# An antibody Fv against a DUF1905 domain-containing protein

The target was a bacterial DUF1905 domain-containing protein: MNNKTYEFIAEIKKVPDIDGAYIEFPYDIKQEFGKGRVKVSATFNGESYNGSLVNMGLKNEDGSICYIIGIRKDIRQKINKQVGEKIKVTIKERE

The starting Fv, with each chain numbered sequentially: VH: QVQLQQSGAELARPGASVKLSCKATGYDFAAYKYQWVKQRPGQGMEWIGAIALFFETIRYTQKFKGKATLTADKSSSTAFMQLRSLASEDSAVYYCARAKPPFSPKYRFYWGQGTTLTVSS VL: QAVVTQESALTTSPGETVTLTCRSSTGAFTEGHSVNWVQEKPDHLFTGLIGGRSNKAPGVPARFSGSLIGDKAALTITGAQTEDEAIYFCALSYKGLEVFGGGTKLTVL

Modelled complex:
């Protein structure tokens, strides 16, 4: 289990065709965690969320997998941020 | 190899409810969207709805709102559809199908074998 | 809600090129639309062929191709074979909802 805490600024992006939003994880989770799917404890502007980093088919410009985590509508409302805005994200692996 | 194994044939009385299952094997269950389709002879194919587990969203065609309820159980890798207030027009074969993740918008090619529901008066 | 129209039946011969069409009542397809092509063979055997705009599923023979132009999606079989005899459905996806066409029965004589 990786004990690192990852901090970064990211834009809230809209999921195509559904009422959902996501955050891109700027690292390769196979390199960082040795897994293709990782359970995480996240914060979005300090608001806690337990989710997962997953491959949902998104690619970086270089063709590598862009891993994502969802950000629920109720969380977006609590932090008063919407799609297109930037937030501070923290990520840590959980059980 | 991805497989979708659906529950067996159902015989039900009018007014009853039934819960159909669709067990996924061989891949990450929670990353996908699961769709349900109704097929009756001479009626073609009707899309009922879909459940997208990762984003926790559910969509229904208007006709099936109030008739169908989609759920999923991650621990058993199983998607479910409950049909309520059964009537003769609910007699059909019901299919589940796995859709690609949202950012792979290209196709859907894994289908369950179908579950036959017969509603007898 | 969109009405999706397909030819009810088409007949072709082995080696011929045949095109199946799928048309939406709502007009031209936009970036938010996708069309899936599904083959149904006897005993309710469904195989996804084409999705999105023109992407083939893994293992789909090279003779199958898809296009999506204007209000029309097309499935083309270049050099039809007898095993291609089947019912072909298109499904139009838009804003997270799908509508099936009535299906085209393809006969290969």
């Amino acid at each position: 289990m990786n004990n690192k805490t990852y901090e970064f600024i990211a834009e809230i992006k809209k999921v195509p065709d559904i009422d959902g939003a996501y955050i891109e994880f700027p690292y390769d989770i196979k390199q960082e965690f040795g897994k293709g799917r990782v359970k995480v404890s996240a914060t979005f502007n300090g608001e806690s969320y337990n989710g997962s980093l997953v491959n949902m088919g998104l690619k970086n410009e270089d063709g590598s997998i862009c891993y994502i985590i969802g950000i629920r509508k109720d969380i977006r409302q609590k932090i008063n941020k919407q799609v297109g805005e930037k937030i501070k994200v923290t990520i840590k692996e959980r059980e | 190899q991805v497989q979708l194994q659906q529950s067996g044939a159902e015989l039900a009385r009018p007014g009853a409810s039934v819960k159909l299952s669709c067990k996924a094997t061989g891949y990450d269950f929670a990353a996908y969207k699961y769709q349900w389709v109704k097929q009756r002879p001479g009626q073609g194919m009707e899309w009922i709805g879909a459940i997208a587990l990762f984003f926790e969203t559910i969509r229904y065609t208007q006709k099936f709102k109030g008739k169908a309820t989609l759920t999923a159980d991650k621990s058993s890798s199983t998607a479910f559809m409950q049909l309520r207030s059964l009537a003769s027009e609910d007699s059909a074969v019901y299919y589940c199908a796995r859709a690609k993740p949202p950012f792979s918008p290209k196709y859907r090619f894994y289908w369950g074998q179908g579950t036959t529901l017969t509603v007898s008066s | 809600q969109a009405v999706v129209t397909q030819e009810s039946a088409l007949t072709t011969s082995p080696g011929e090129t045949v095109t199946l069409t799928c048309r939406s009542s709502t007009g031209a397809f936009t970036e938010g639309h996708s069309v899936n092509w599904v083959q149904e063979k006897p005993d309710h055997l469904f195989t996804g062929l084409i999705g999105g705009r023109s992407n083939k599923a893994p293992g789909v023979p090279a003779r199958f191709s898809g296009s999506l132009i204007g209000d029309k999606a097309a499935l083309t079989i270049t050099g039809a074979q007898t095993e291609d005899e089947a019912i072909y459905f298109c499904a139009l996806s838009y804003k997270g909802l799908e509508v099936f066409g009535g299906g085209t029965k393809l006969t290969v004589l």

All structures and binding effects here were computed rather than measured, and may be mistaken.

## Light CDR1 and heavy CDR2 and CDR3

The first mutant changed light glycine 32 to leucine in CDR1. The starting design, its parent, could not be placed reliably on the target, so light Gly32 had no known partners. For this binder, the mutation was predicted to be binding-neutral. The pose stayed uncertain, and glycine was retained.

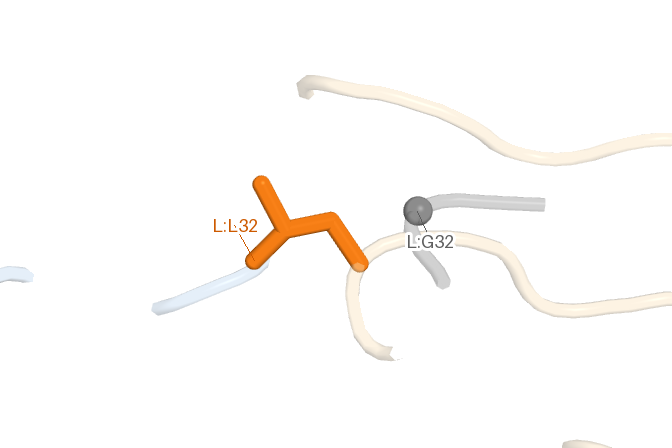
Light glycine 32 to leucine, with the old side chain gray and the new one orange; target residues, blue in these close-ups, are too distant to appear. The close-ups each come from a single predicted structure, whose polar contacts are dashed; the text follows the consensus of the predictions, so the two can differ.

Heavy phenylalanine 54 to methionine replaced a CDR2 ring whose contacts were also unknown. Binding was evaluated in the model, and the mutation hurt it. With no dependable pose for either design, contacts could not explain the loss.

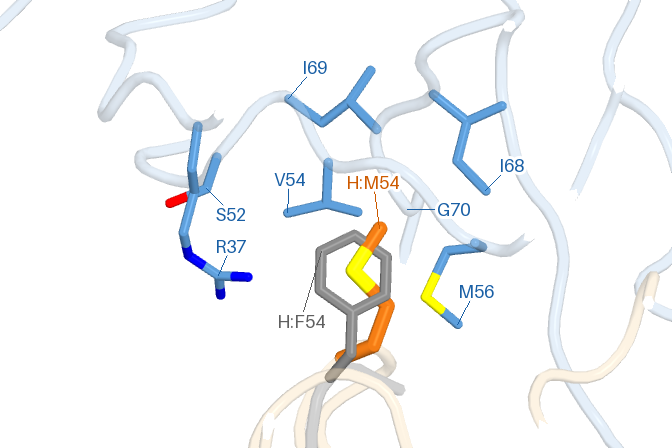
Heavy phenylalanine 54 to methionine, with target Arg37, Val54, Met56 and Ile68.

Heavy phenylalanine 103 to leucine altered CDR3, where the old residue likewise had no assigned partners. The predicted call was no difference. A pose did emerge, with heavy Leu103 against target Val15, Tyr22, Met56, Leu58 and Ile68 and hydrogen-bonded to Met56 backbone to backbone. Leucine seemed to fit this hydrophobic patch, but the parent stayed unchanged.

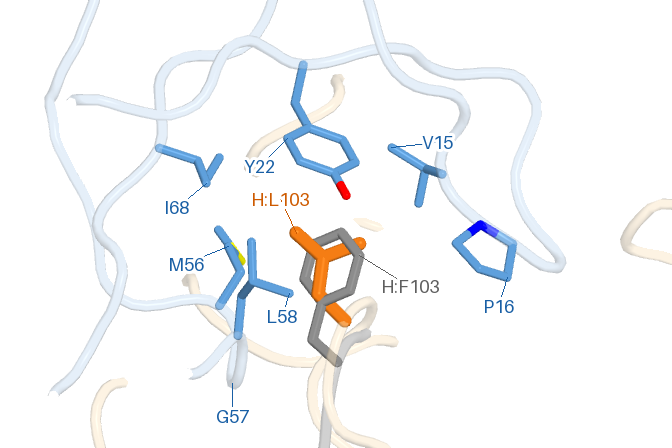
Heavy phenylalanine 103 to leucine, with target Val15, Tyr22, Met56, Leu58 and Ile68.

Heavy phenylalanine 54 to isoleucine put a branched side chain in place of the still unlocated ring. Predicted binding moved downward, and the pose remained unresolved. Together with the methionine result, this suggested that hydrophobicity alone was not enough here.

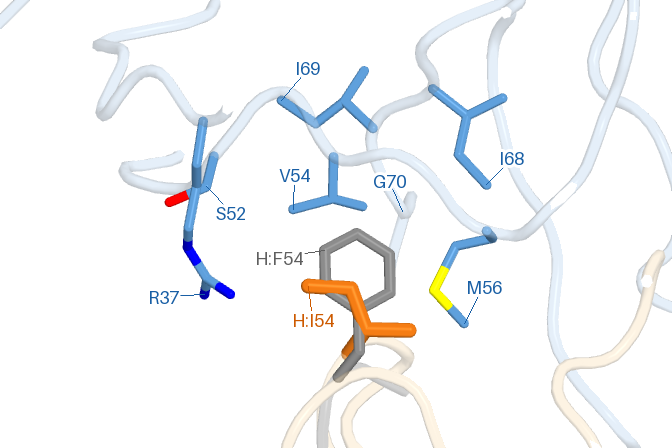
Heavy phenylalanine 54 to isoleucine, with target Val54, Met56, Ile68 and Ile69.

## Light CDR3 and the target loop around Ile18

Light glycine 96 to tyrosine added a ring to CDR3, where no contacts could yet be assigned. The result was a predicted gain over the parent. In a now well-defined pose, light Tyr96 hydrogen-bonded to target Lys14 and lay against Asp17, Ile18 and Asp19. It probably gave that loop a surface that glycine could not supply. This mutant became the parent.

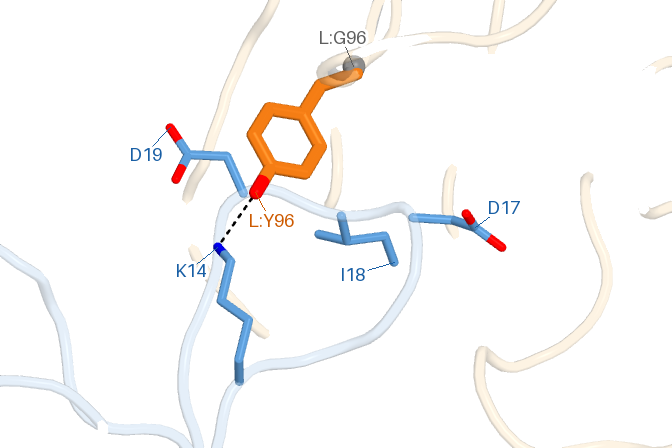
Light glycine 96 to tyrosine, with the old binder laid onto the new pose beside target Lys14, Asp17, Ile18 and Asp19.

## The heavy chain around target Arg37 and Met56

Heavy alanine 31 to aspartate changed a CDR1 residue that rested on target Met56. For this binder, the mutation was predicted to help binding. Heavy Asp31 kept that contact and formed a salt bridge with target Arg37. The charge pairing apparently outweighed some packing lost by heavy Phe54 and Phe55, and the mutation was carried forward.

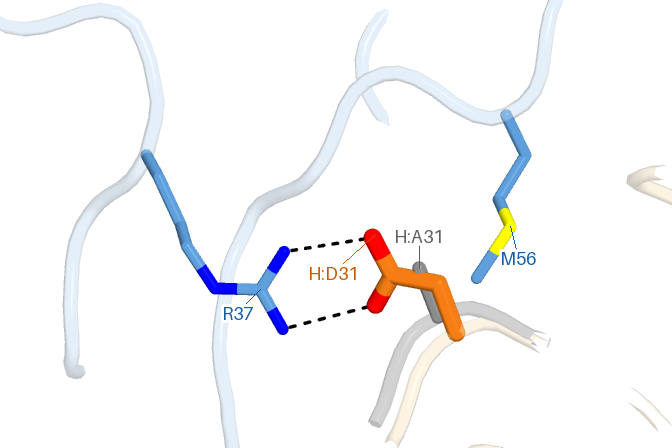
Heavy alanine 31 to aspartate, with target Arg37 and Met56.

The next mutant combined heavy aspartate 28 to tyrosine with heavy phenylalanine 54 to tyrosine. The aspartate had a salt bridge with target Arg37, while the phenylalanine lay on target Val54, Met56, Ile68 and Ile69. When evaluated, the pair helped computed binding, and both were kept.

Heavy Tyr28 packed against target Arg37 instead of pairing with its charge. Heavy Tyr54 still touched target Val54 and Met56 and now hydrogen-bonded to the backbone of Ser52 and Gly70. Anchoring a hydroxyl to these strands may have offset the lost bonds from heavy Glu56 to target Tyr49 and Arg72, although neither mutation was tested alone.

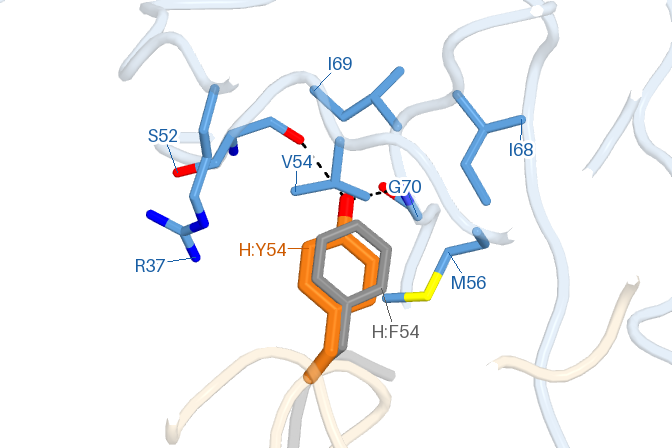
Heavy phenylalanine 54 to tyrosine, with target Ser52, Val54, Met56 and Gly70.

## Both CDR3 loops and heavy CDR2

Heavy phenylalanine 103 to tyrosine was paired with light tyrosine 96 to serine. The phenylalanine touched target Pro16, Tyr22 and residues 56 to 58, and the tyrosine spanned target Lys14 and residues 17 to 19. The predicted call was worse.

Heavy Tyr103 hydrogen-bonded to target Tyr22 but no longer packed against Met56, though their backbone bond held. Light Ser96 bonded to the backbone of target residues 17 to 19 but packed only against Ile18. The salt bridge from heavy Arg59 to target Asp19 also disappeared. The new hydrogen bonds apparently did not repay these losses, but the blame could not be divided, and the pair was dropped.

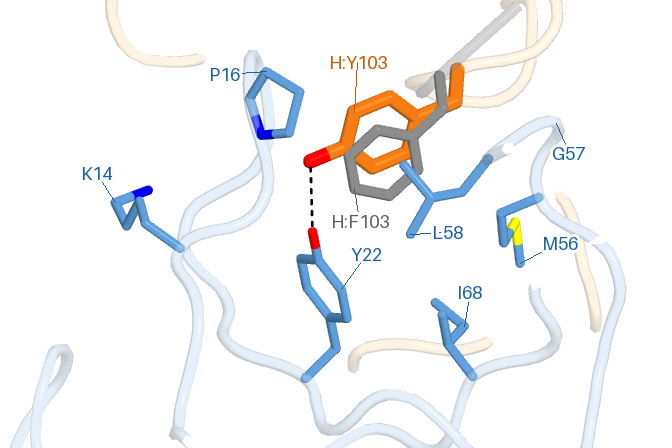
Heavy phenylalanine 103 to tyrosine, with target Pro16, Tyr22, Met56 and Leu58.

Heavy threonine 57 to aspartate altered a CDR2 residue lying against target Asp19. Predicted binding moved in neither direction. Heavy Asp57 reached target Ile18 and bonded to the Asp19 backbone, but brought two negative charges together. These effects may have cancelled, and threonine stayed.

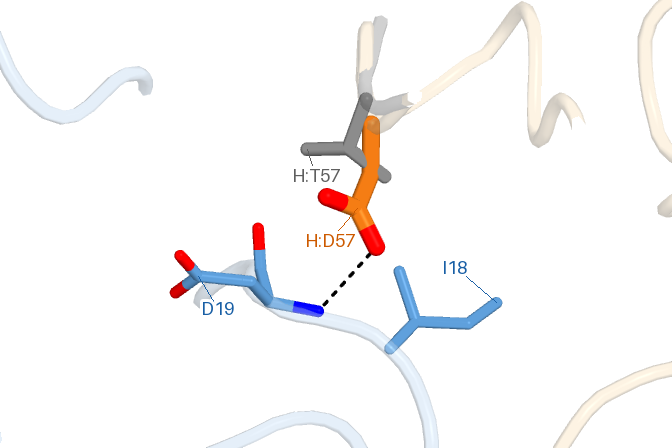
Heavy threonine 57 to aspartate, with target Ile18 and Asp19.

Light tyrosine 96 to leucine replaced the side chain that bonded to target Lys14 and covered residues 17 to 19. The computed result was parity with the parent. Leucine lost the hydrogen bond but preserved the packing, and heavy Thr57 gained a bond to the target Asp19 backbone. Covering the loop therefore seemed more important than reaching target Lys14. The parent kept tyrosine.

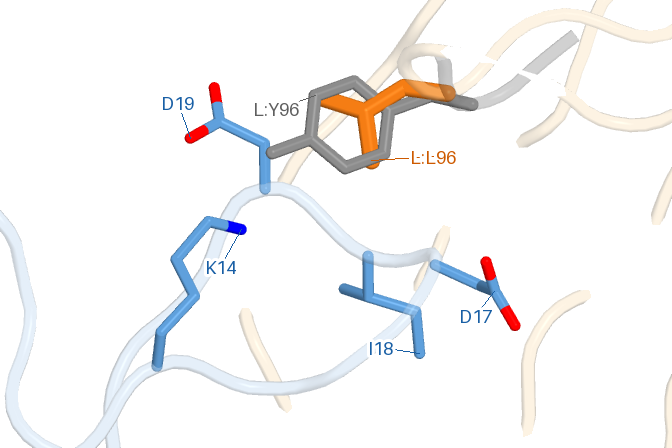
Light tyrosine 96 to leucine, with target Lys14, Asp17, Ile18 and Asp19.

Heavy tyrosine 54 to tryptophan enlarged the residue bonded to the backbone of target Ser52 and Gly70. For this binder, the mutation was predicted to hinder binding severely. No reliable pose remained, and it was discarded. Tryptophan lacks the hydroxyl and may have been too bulky for a site that accepted a single ring.

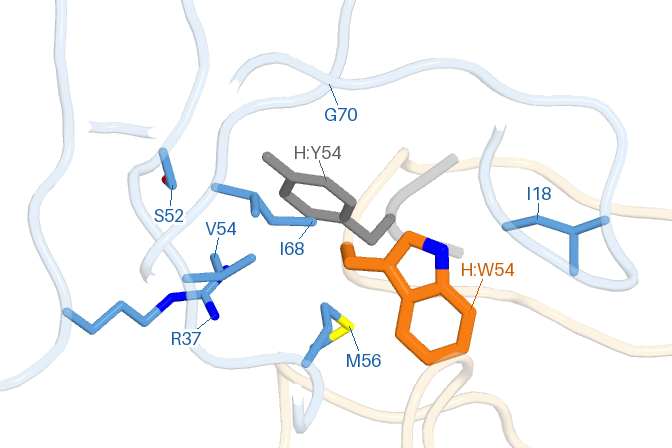
Heavy tyrosine 54 to tryptophan, with target Ser52, Val54, Met56 and Gly70.

## Heavy CDR3 and the target loop around Met56

Heavy proline 101 to isoleucine was combined with heavy phenylalanine 103 to leucine. Both old residues touched target Met56, and the phenylalanine also met Pro16, Tyr22, Gly57 and Leu58. On evaluation, the pair helped predicted binding, and this mutant became the parent.

Heavy Ile101 stayed on target Met56, while heavy Leu103 settled among target Val15, Tyr22, Met56, Leu58 and Ile68. Heavy Ser104 joined it in bonding backbone to backbone with target Met56, and heavy Tyr54 reached target Ile68. Removing a proline may have let the loop fit more closely. Leucine alone had been neutral, but in a different parent, so neither mutation could take sole credit.

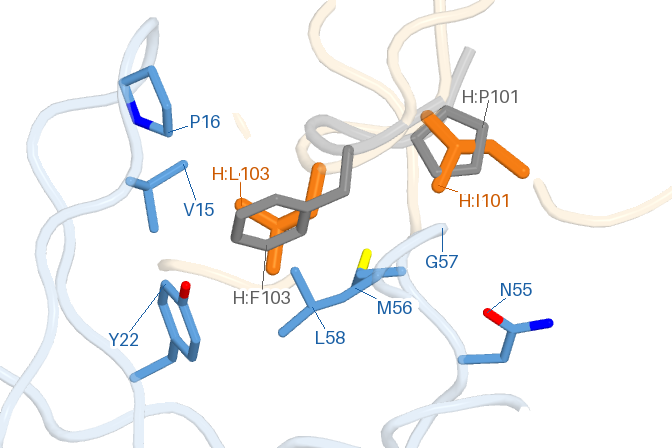
Heavy proline 101 to isoleucine and phenylalanine 103 to leucine, with target Val15, Tyr22, Met56 and Leu58.

Another mutant joined heavy proline 102 to glutamine with heavy proline 105 to lysine. The first proline contacted target Ile18 and Met56, and the second only grazed Gly57. The predicted call was no difference. Heavy Gln102 merely brushed the target, heavy Lys105 found no lasting partner, and heavy Ser104 lost its backbone bond. New packing elsewhere, including heavy Thr57 and Ile101 against target Ile18, may have compensated. Both prolines stayed.

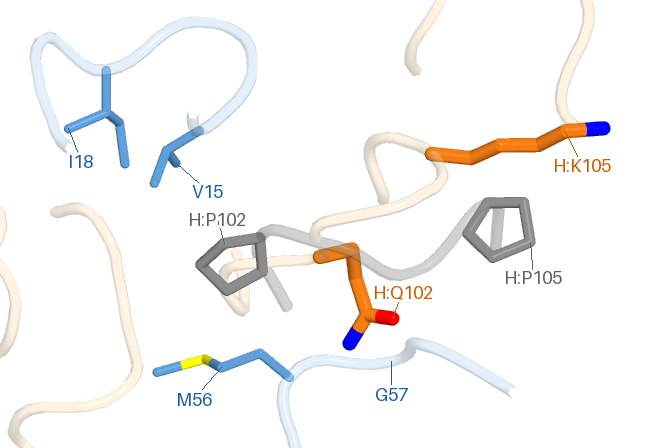
Heavy proline 102 to glutamine and proline 105 to lysine, with target Val15, Ile18, Met56 and Gly57.

## The CDR1 loops and heavy CDR2

Heavy glutamate 56 to glycine removed a CDR2 side chain that by now only skimmed target Tyr49 and Arg72. Predicted binding showed no clear shift. Glycine kept a faint contact with target Arg72, while heavy Lys74 came near the like-charged target Arg37. The glutamate had probably contributed little, but it was left in place.

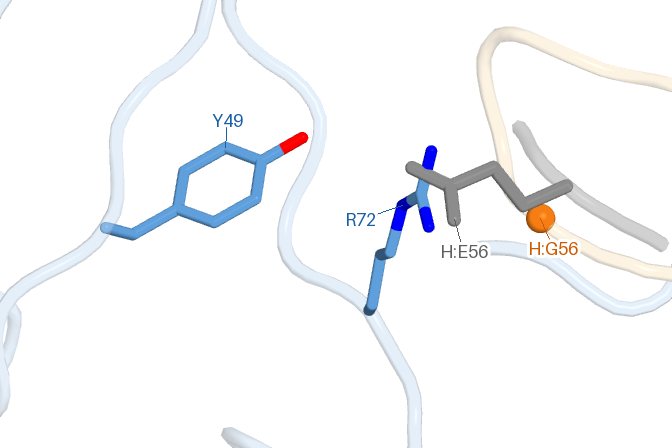
Heavy glutamate 56 to glycine, with target Tyr49 and Arg72.

Heavy threonine 57 to aspartate returned alongside light serine 34 to leucine in CDR1. The threonine rested on target Asp19, and the serine lightly touched Asp17. The result was a predicted loss relative to the parent, so neither was kept.

Heavy Asp57 repeated its earlier contacts, including the charge conflict, and light Leu34 made only a marginal contact with target Asp17. Heavy Lys33 gained a salt bridge to that residue, but heavy residues 101 to 103 each lost some packing, a possible cause of the decline. The aspartate had been neutral in an earlier parent, which cast suspicion on the leucine or the combination without settling it.

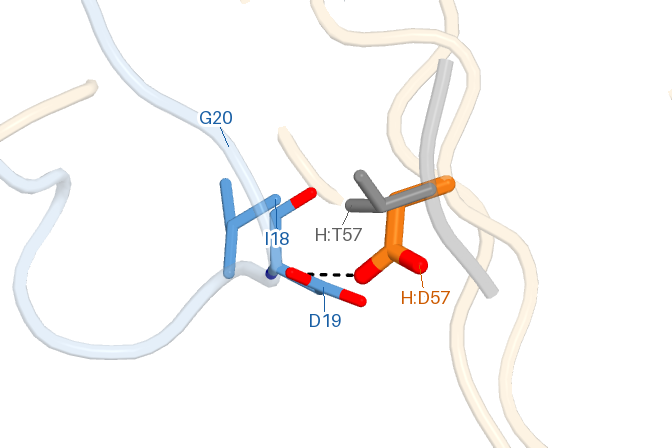
Heavy threonine 57 to aspartate, with target Ile18, Asp19 and Gly20.

Heavy aspartate 31 to glutamate came with heavy phenylalanine 55 to tyrosine. The aspartate paired with target Arg37 and touched Met56, while the phenylalanine lay on target Val15 and Ile18. For this binder, the pair was predicted to hinder binding greatly, and it was rejected.

Both new residues preserved those contacts, and heavy Glu31 added target Val54. Elsewhere, heavy Lys33 let go of target Asp17 and Ile18, heavy Ile101 shifted from target Met56 to Ile18, and heavy Lys100 engaged target Asn55 and Met56. A longer acid or a hydroxyl beside hydrophobic residues may have disturbed the fit, but the contacts did not clearly explain so large a loss.

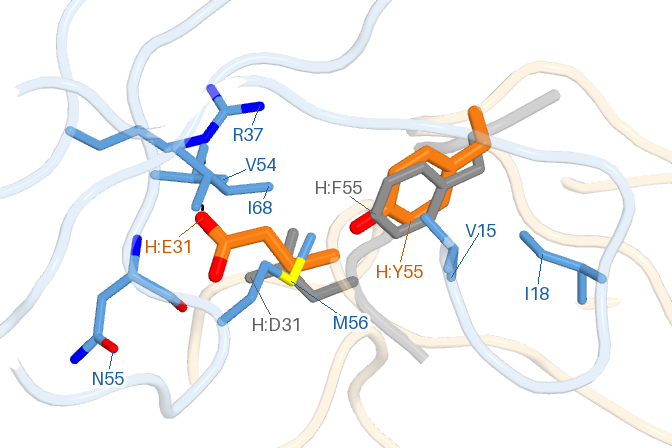
Heavy aspartate 31 to glutamate and phenylalanine 55 to tyrosine, with target Val15, Ile18, Arg37 and Met56.

Heavy alanine 30 to threonine changed a CDR1 residue with no persistent target contact. When evaluated, it hurt computed binding, and alanine stayed. Heavy Thr30 hardly reached target Arg37. Despite some new packing elsewhere, heavy Lys33 lost its bond to the target Asp17 backbone, and heavy Pro102 left target Ile18 and Met56. The branched side chain may have acted indirectly by nudging neighboring loops.

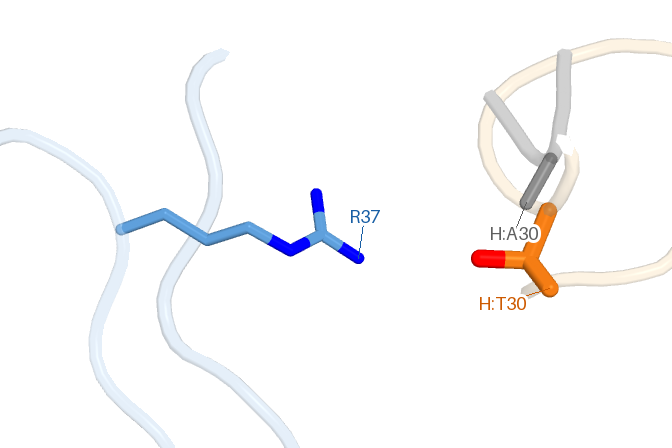
Heavy alanine 30 to threonine, with target Arg37.

## The whole interface

The best design carried heavy Tyr28, Asp31, Tyr54, Ile101 and Leu103, together with light Tyr96. It had a well-defined modelled interface and was predicted to bind far better than the start.

Its sequence was: VH: QVQLQQSGAELARPGASVKLSCKATGYYFADYKYQWVKQRPGQGMEWIGAIALYFETIRYTQKFKGKATLTADKSSSTAFMQLRSLASEDSAVYYCARAKIPLSPKYRFYWGQGTTLTVSS VL: QAVVTQESALTTSPGETVTLTCRSSTGAFTEGHSVNWVQEKPDHLFTGLIGGRSNKAPGVPARFSGSLIGDKAALTITGAQTEDEAIYFCALSYKYLEVFGGGTKLTVL

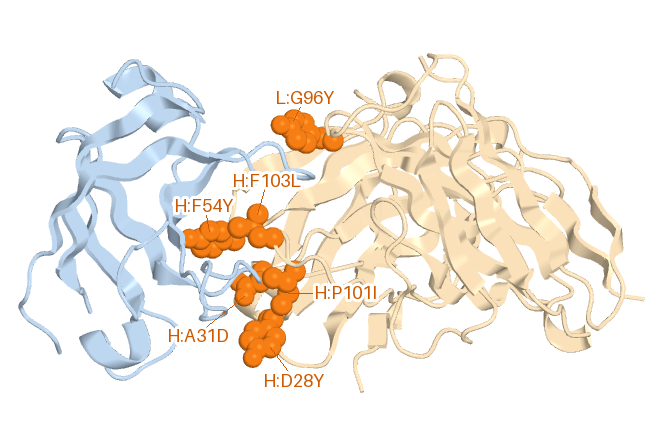
The final complex, with the target pale blue, the binder pale orange and side chains that differ from the start as orange spheres.

The predictions favored a binder that enclosed target Met56 and held the loop around target Ile18. At Met56, that meant hydrophobic side chains at heavy 101 and 103, with backbone hydrogen bonds from heavy 103 and 104. Heavy 54 was best served by tyrosine, which could both pack and bond to the target's strand backbone, and heavy 31 by an aspartate facing target Arg37.

At the Ile18 loop, they favored a sizeable side chain at light 96, either tyrosine or leucine. Heavy Phe55 supplied hydrophobic packing, heavy Lys33 bonded to the target Asp17 backbone, and heavy Arg59 paired with target Asp19.

The predictions argued against methionine, isoleucine and especially tryptophan at heavy 54, and against threonine at heavy 30. They also disfavored three pairs: heavy Tyr103 with light Ser96, heavy Asp57 with light Leu34, and, most strongly, heavy Glu31 with heavy Tyr55. Added hydrogen bonds or salt bridges were no assurance of a predicted gain when packing around the two target loops was disturbed.